Biochemist: The target is a Clostridium protein annotated as polyketide cyclase / dehydrase and lipid transport.

Target sequence: MSFKNSVEVNYPVEEVFKVFMRAAKRDFPKFDDKNPIGASVTKKGGTYAGKSVDMNVEVTDYKKNELYQITSVRNKLSFVSTYRFKKIDDNKCLFTLEESDSTAGIFKGINSMLQNLLFKSRIKKRFAFLVSGLEAEMKNYREMIEKNSKKS

Starting minibinder: SDAISDSEKAYLIFHSVQEFTRKVPIAYQEAEENGDSIKKVDEAFDKFFELMERLKNAKTKKEAREIQAEVRAVRASLN

Predicted starting complex, target first:
């Protein structure tokens, strides 16, 4: 099962990708900008030790200005997040997040039509918060560029 | 000063969204396997969205840290 959400962002794709990756790569202790595939980090399963299993997060696919994919694994369950960036024109980018379970069954707990609709609605709302964060970062990036050009 | 930048807030929102939503599908599966109600998972989603709205509006690093502590508690409640 997968969920896919897209939005147009009114900035060049190269800038959107740069700003997104500036935030995203902070999660990884060692992130090779030229070949980040295989970068990984272990996230603790909360504030109570011994009650949850740690989650491993790994960069599993990457293409500059086009694609960033991470795979999270906990308790034999895996969850794949694929971020896609597609140029629409010189000042507009299509930003897409696809989320899928890479093993059958992670979404089995969503087993009714009503539960499915509520879960879809929540995933869309979560995507809206992600986009809101990205757009705030884009604004800050453009303001920083403007300040630097005025100082020169 | 203790002011929090928009850049730091954007990172915290991005990171929190990623961590929370990866936990939620697993929590739904675990609830089904145990024959438990999914209501707790739904309530955790609703609380998470409230916390993200508060994080968007945070003015200080102290506020952001307090919100992040609540996010961790919400994630922990899913176990």
């Amino acid at each position: 099962m997968s969920f896919k959400n897209s939005v147009e962002v009114n900035y060049p794709v190269e800038e959107v990708f740069k700003v997104f990756m500036r935030a995203a790569k902070r999660d990884f202790p060692k992130f090779d900008d030229k070949n980040p595939i295989g970068a990984s980090v272990t996230k603790k399963g909360g504030t109570y030790a011994g009650k949850s299993v740690d989650m491993n997060v790994e960069v599993t696919d990457y293409k500059k200005n086009e694609l960033y994919q991470i795979t999270s694994v906990r308790n034999k369950l895996s969850f794949v997040s694929t971020y896609r960036f597609k140029k629409i024109d010189d000042n507009k980018c299509l930003f897409t997040l696809e989320e899928s379970d890479s093993t059958a069954g992670i979404f089995k707990g969503i087993n009714s039509m009503l539960q499915n609709l509520l879960f879809k609605s929540r995933i869309k709302k979560r995507f809206a918060f992600l986009v809101s964060g990205l757009e705030a970062e884009m604004k800050n990036y453009r303001e920083m560029i403007e300040k630097n050009s005025k100082k020169s | 000063s203790d002011a929090i930048s928009d850049s730091e807030k954007a990172y915290l929102i991005f990171h929190s969204v990623q961590e929370f939503t990866r936990k939620v599908p697993i929590a739904y599966q675990e609830a089904e396997e145990n024959g438990d109600s999914i209501k707790k998972v739904d309530e955790a989603f609703d609380k998470f969205f409230e916390l993200m709205e508060r994080l968007k509006n945070a003015k200080t690093k102290k506020e952001a840290r307090e919100i992040q502590a609540e996010v961790r508690a919400v994630r922990a409640s899913l176990n």

Structural biologist: All the structures and binding changes here are computed predictions, not measurements.

Biochemist: Binder Tyr11 rests against target Ala23 and Arg26, and binder Arg22 against target Met55 and Ile70. Does Y11H with R22F weaken or strengthen the predicted grip?

Structural biologist: Neither, so the starting design remains our template, the best so far. His11 hydrogen-bonds to target Arg26 but leaves Ala23, while Phe22 adds target Lys43 and Val57. Small losses elsewhere may offset those gains.

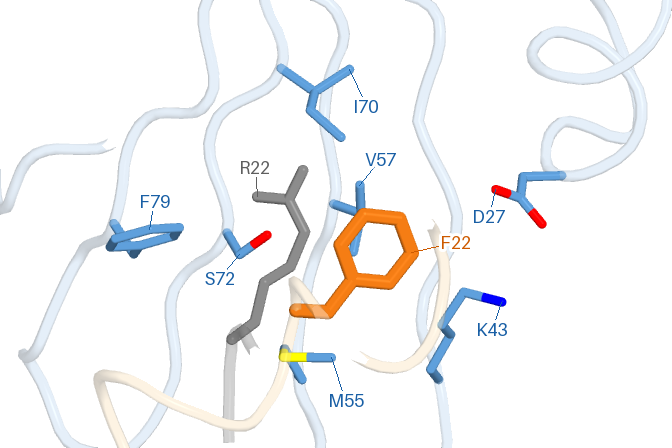
R22F near target Lys43, Met55, Val57 and Ile70, with the old side chain gray, the new one orange and target residues blue. In every panel, a dashed line is a polar contact in that particular model; the text counts only contacts that most of the models share.

Biochemist: Binder Val17 touches target Arg126. With V17W, does predicted binding drop?

Structural biologist: Yes, it drops, so valine stays. The tryptophan cannot be placed reliably; it may simply be too bulky here.

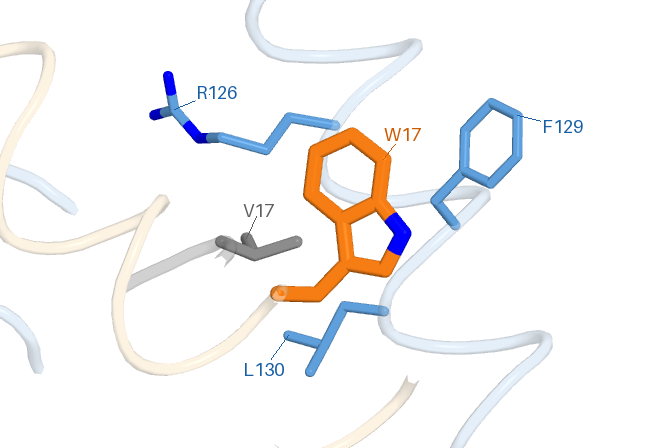
V17W beside target Arg126, Phe129 and Leu130.

Biochemist: Binder Ala10 meets target Glu137, and binder Phe14 meets target Phe20 and Leu130. Is modelled binding enhanced by A10D with F14W?

Structural biologist: No, it is essentially unaltered, and neither is kept. Trp14 additionally reaches target Ala23 and Ala24, but Asp10 puts a negative charge beside Glu137. The effects may cancel.

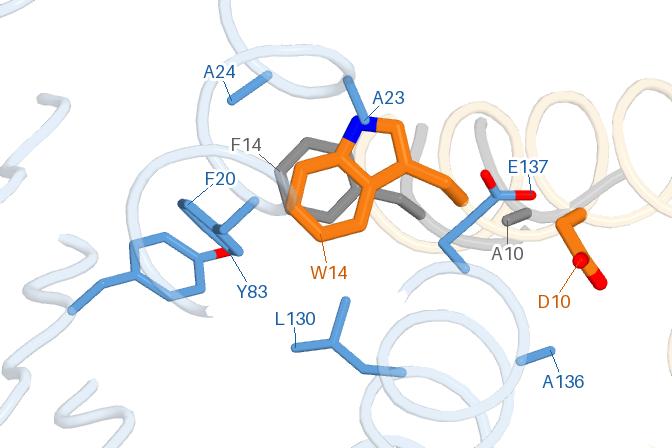
F14W and A10D with target Phe20, Ala23, Leu130 and Glu137.

Biochemist: Binder Gln18 only grazes target Tyr83. Does Q18R loosen or tighten the predicted hold?

Structural biologist: It tightens it, and this variant becomes the template. Arg18 forms a salt bridge with target Asp27, lies against Ala23 and hydrogen-bonds to its backbone. Giving an underused position a definite polar partner probably helps.

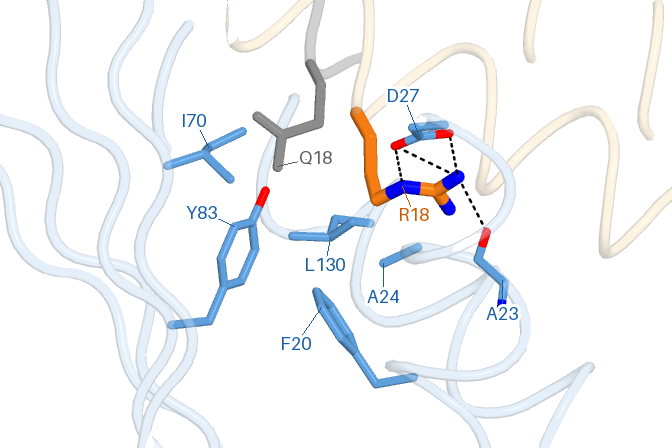
Q18R among target Ala23, Asp27 and Tyr83.

Biochemist: On the binder's second helix, Phe49 contacts target Arg122, Lys125, Arg126 and Phe129. Judge F49L: does computed binding fall?

Structural biologist: No, it climbs, and Leu49 joins Arg18 in the template. It keeps the same neighbours, so its contacts alone don't explain the gain. A smaller side chain may let the helices settle differently, as binder Ile13 now reaches target Phe129.

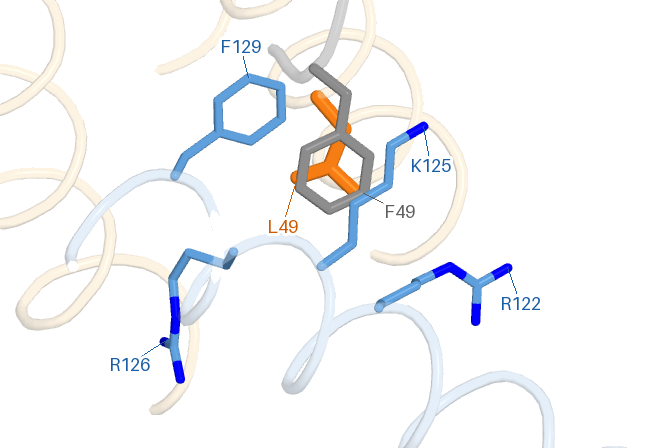
F49L against target Arg122, Lys125, Arg126 and Phe129.

Biochemist: Binder Ala10 now skims target Gly133, Ala136 and Glu137, while binder Tyr11 brushes target Arg26 and Glu137. Does A10V with Y11D enhance predicted binding?

Structural biologist: No, it is much the same, and the template stands. Val10 sits against Gly133 and Ala136. Asp11 pairs with Arg26 but also lies near Glu137, so repulsion may offset attraction.

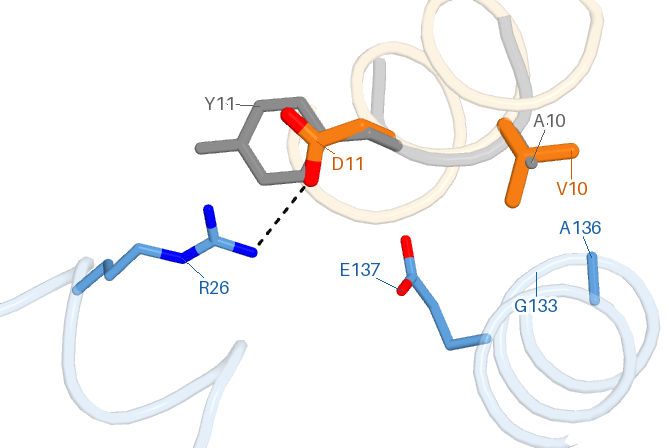
A10V and Y11D near target Arg26, Gly133, Ala136 and Glu137.

Biochemist: Binder Phe14 nestles among target Phe20, Ala23, Leu130, Gly133, Leu134 and Glu137. Does F14Y weaken or strengthen the modelled grip?

Structural biologist: It weakens it, so phenylalanine stays. Tyr14 hydrogen-bonds to the backbone of Phe20, but that probably fails to repay the cost of burying a hydroxyl in a largely hydrophobic pocket. Size seems less to blame, since tryptophan is tolerated alongside A10D.

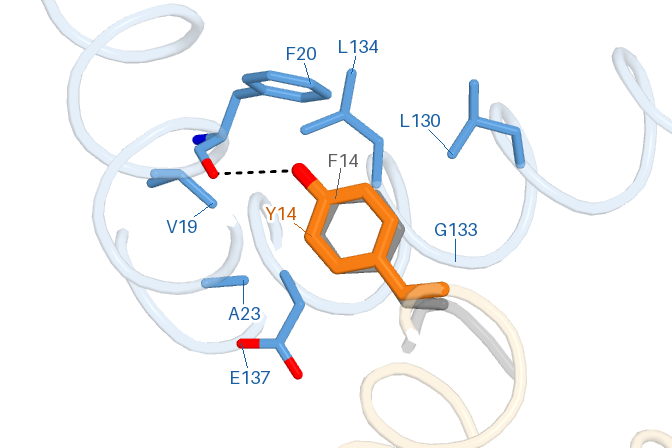
F14Y among target Phe20, Ala23, Leu130 and Leu134.

Biochemist: Asp36, in a binder loop, has no lasting contact with the target. Does predicted binding drop with D36E?

Structural biologist: No, it holds steady, and the template is unchanged. Glutamate carries the same charge and finds no partner either, which probably explains the indifference.

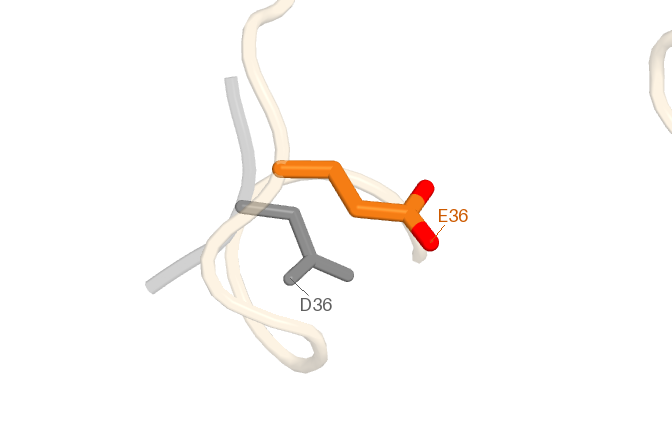
D36E, with no target residue close enough to be drawn.

Biochemist: Binder Gln29 touches target Leu77 and Ile106 and hydrogen-bonds to the Ser78 backbone. Binder Glu30 pairs with target Arg74 and touches Leu77. Is computed binding enhanced by Q29K with E30D?

Structural biologist: No, it is essentially unaltered, so both are set aside. Lys29 bonds to the backbone of target Gly105 instead, while Asp30 keeps the salt bridge and meets target Tyr48. These look like even trades.

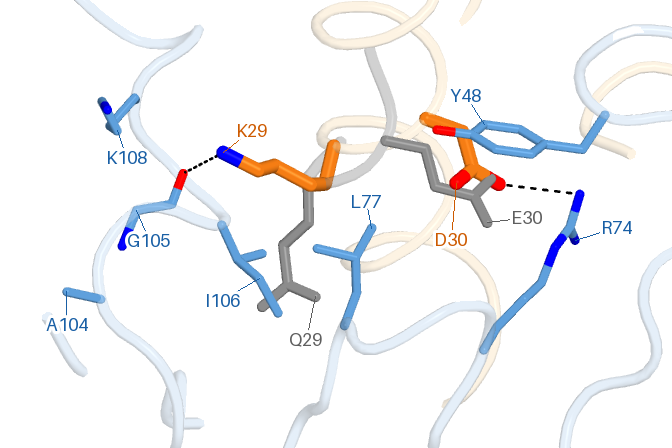
Q29K and E30D with target Tyr48, Arg74, Leu77 and Gly105.

Biochemist: Binder Asp46, on the second helix, forms a salt bridge with target Arg122. Does D46W loosen or tighten the predicted hold?

Structural biologist: It loosens it greatly, so aspartate stays. Trp46 makes no stable contact with the target, and losing the charge pair with nothing in return is the likely cause.

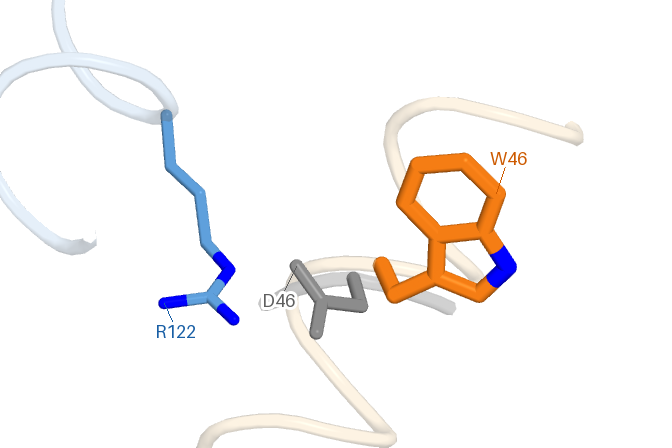
D46W near target Arg122.

Biochemist: Binder Tyr11 lightly brushes target Arg26 and Glu137. Binder Arg22 pairs with target Asp27 and touches Val57 and Ile70, close to the positive Lys43. Judge Y11E with R22S: does modelled binding fall?

Structural biologist: No, it stays level, and we keep the template. Glu11 gains a salt bridge to Arg26, while Ser22 scarcely reaches target Met55 and Ser72. The new charge pair may compensate for the lost one.

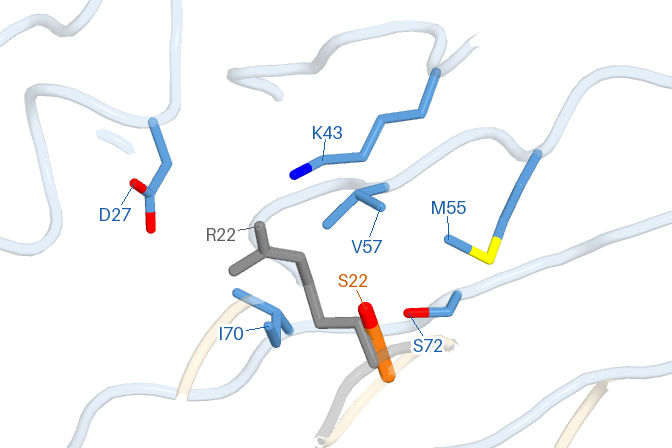
R22S near target Asp27, Lys43, Met55 and Ser72.

Biochemist: Binder Ser7 hydrogen-bonds to target Asn140, and binder Arg22 has the contacts just described. Does S7G with R22P improve predicted binding?

Structural biologist: No, it hardly moves, and the pair is not adopted. Gly7 loses the hydrogen bond, and Pro22 rests on target Met55 and Ser72. Binder Glu19 regains a salt bridge to target Lys43, perhaps balancing the losses.

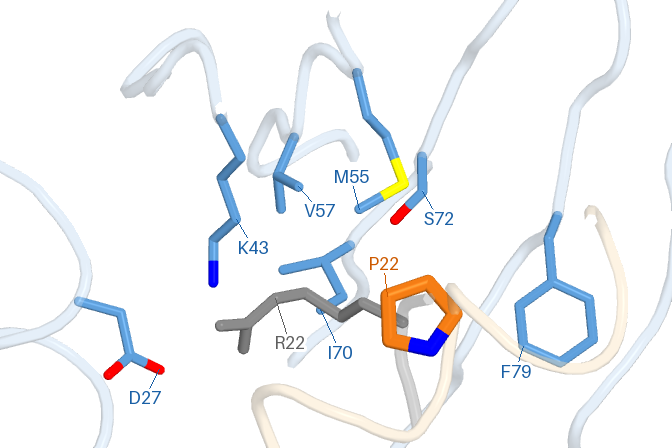
R22P near target Lys43, Met55 and Ser72.

Biochemist: Binder Pro25 lies against target Phe79, and binder Arg22 still pairs with target Asp27. Does R22P with P25N weaken or strengthen the computed grip?

Structural biologist: It strengthens it, and both enter the template. Pro22 touches target Met55, Asn25 keeps Phe79, and binder Thr21 now meets that ring too. The bridge from binder Glu19 to target Lys43 also returns. Moving the proline may reshape the first helix favourably, but neither replacement is tested alone.

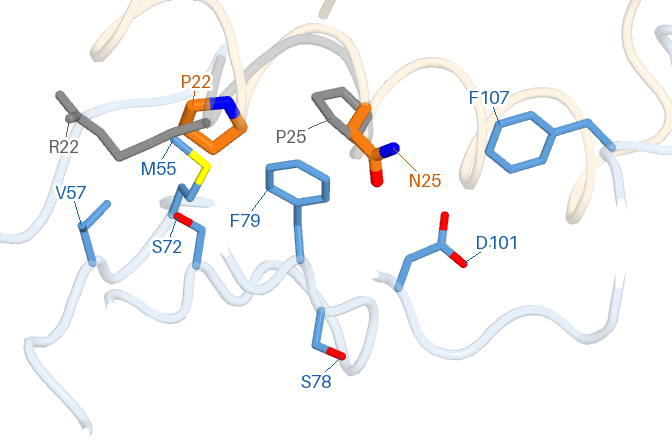
R22P and P25N with target Met55, Ser72 and Phe79.

Biochemist: Binder Arg18 makes its salt bridge to target Asp27. With R18N, does predicted binding drop?

Structural biologist: No, it holds steady, though Arg18 remains in the template. Asn18 hydrogen-bonds to target Tyr83 instead, suggesting that either polar partner will serve.

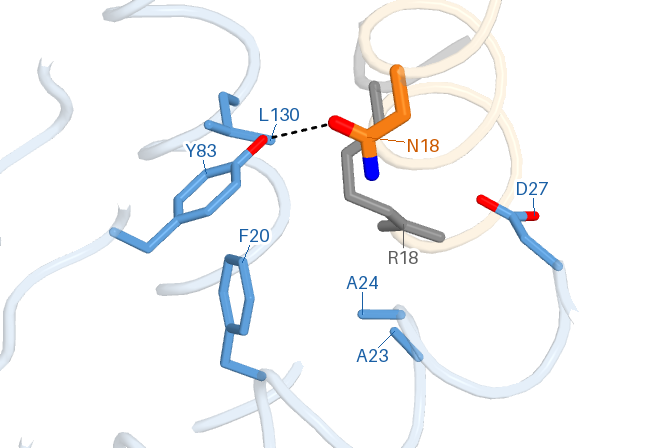
R18N near target Asp27 and Tyr83.

Biochemist: Binder Val17 sits against target Arg126, Phe129 and Leu130, and binder Glu19 pairs with target Lys43. Is modelled binding enhanced by V17K with E19L?

Structural biologist: No, it is sharply diminished, and both are discarded. Lys17 brings positive charge beside Arg126 and the hydrophobic Leu130, while Leu19 touches Lys43 without a salt bridge. Either could hurt, and their shares can't be separated.

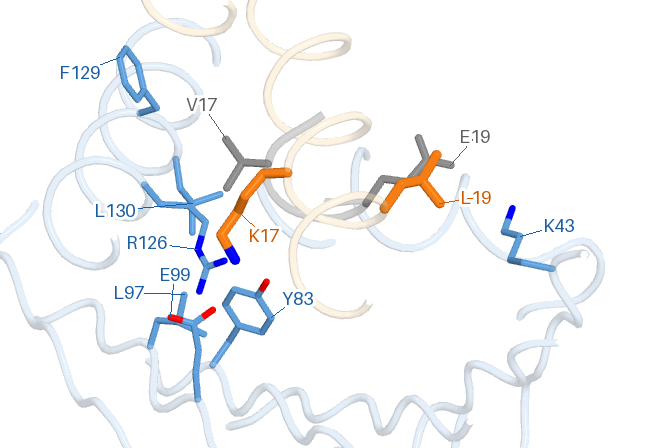
V17K and E19L with target Lys43, Arg126, Phe129 and Leu130.

Biochemist: Binder Lys23 lies near the similarly charged target Arg74, and binder Glu33 just reaches target Leu77. Does K23I with E33L loosen or tighten the predicted hold?

Structural biologist: Neither, so the template stands. Ile23 meets target Met55 and Leu33 settles on Leu77. These contacts may be too peripheral to matter.

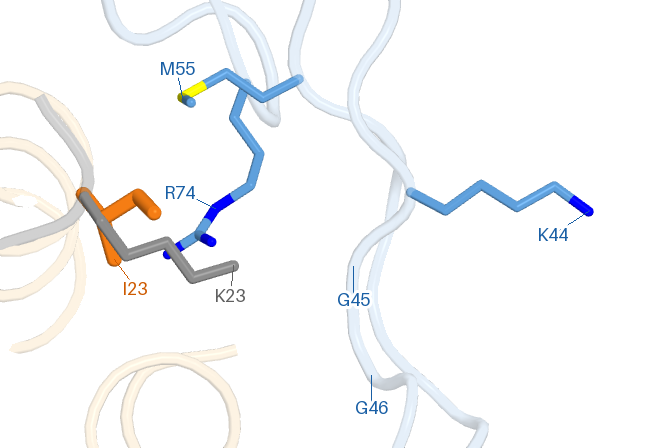
K23I beside target Met55 and Arg74.

Biochemist: Take that same binder Lys23, next to target Arg74. Does computed binding fall with K23W?

Structural biologist: No, it stays about level, and lysine is retained. Trp23 spreads across target Lys43, Lys44, Gly45, Met55 and Arg74. The contacts don't explain why this brings no gain.

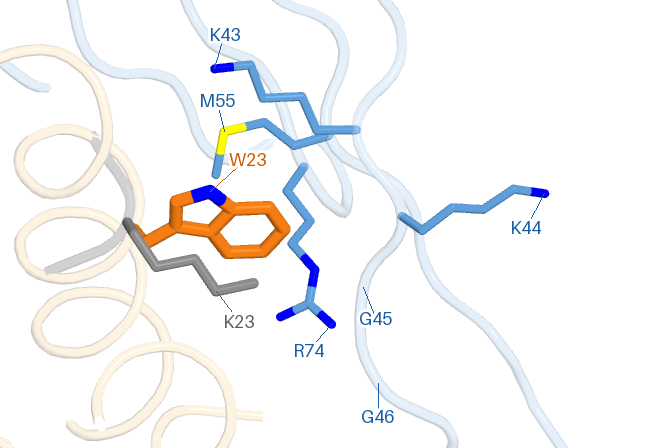
K23W with target Lys43, Lys44, Gly45, Met55 and Arg74.

Biochemist: Binder Phe45, on the second helix, leans on target Arg122, Ile123 and Arg126. Is predicted binding enhanced by F45D?

Structural biologist: No, it is essentially unaltered, and phenylalanine stays. Asp45 still touches Arg122 and forms a salt bridge with Arg126, which plausibly makes up for the lost ring.

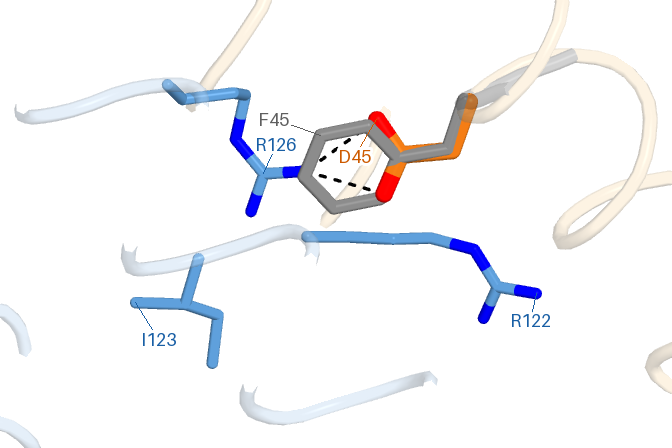
F45D beside target Arg122, Ile123 and Arg126.

Biochemist: Which design is best overall?

Structural biologist: The one carrying Q18R, R22P, P25N and F49L. It is predicted to bind far better than the start, and its interface is modelled with confidence.

Its sequence: SDAISDSEKAYLIFHSVREFTPKVNIAYQEAEENGDSIKKVDEAFDKFLELMERLKNAKTKKEAREIQAEVRAVRASLN

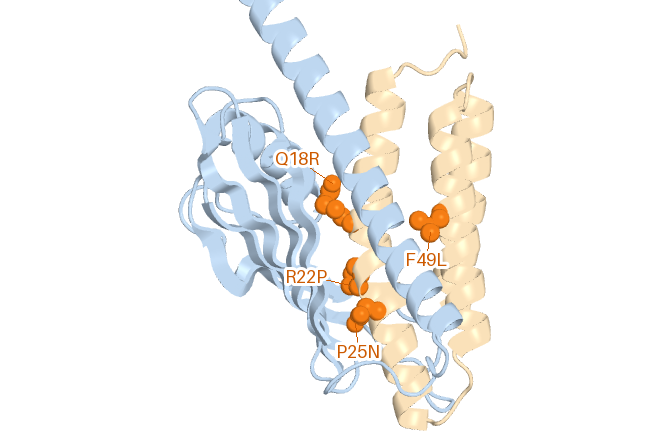
The whole final complex, with the target pale blue, the binder pale orange and side chains that differ from the start as orange spheres.

Biochemist: What does this target want from a binder?

Structural biologist: The predictions favour a hydrophobic centre flanked by matched charges. On the binder's first helix, that means a nonpolar aromatic at 14 for the target pocket around Phe20 and Leu130, and a compact hydrophobic residue at 17. Position 18 suits a polar side chain that reaches target Asp27 or Tyr83, binder Glu19 complements target Lys43, and binder Pro22 with Asn25 does well beside target Met55 and Phe79. On the second helix, they favour aspartate at 46 for target Arg122, and leucine over phenylalanine at 49, next to target Phe129.

They argue against tyrosine at binder position 14, tryptophan at 17 or 46, and lysine at 17 combined with leucine at 19. Binder positions 10, 11, 23, 36 and 45 tolerate the replacements tried, and extra contacts there do not by themselves improve predicted binding.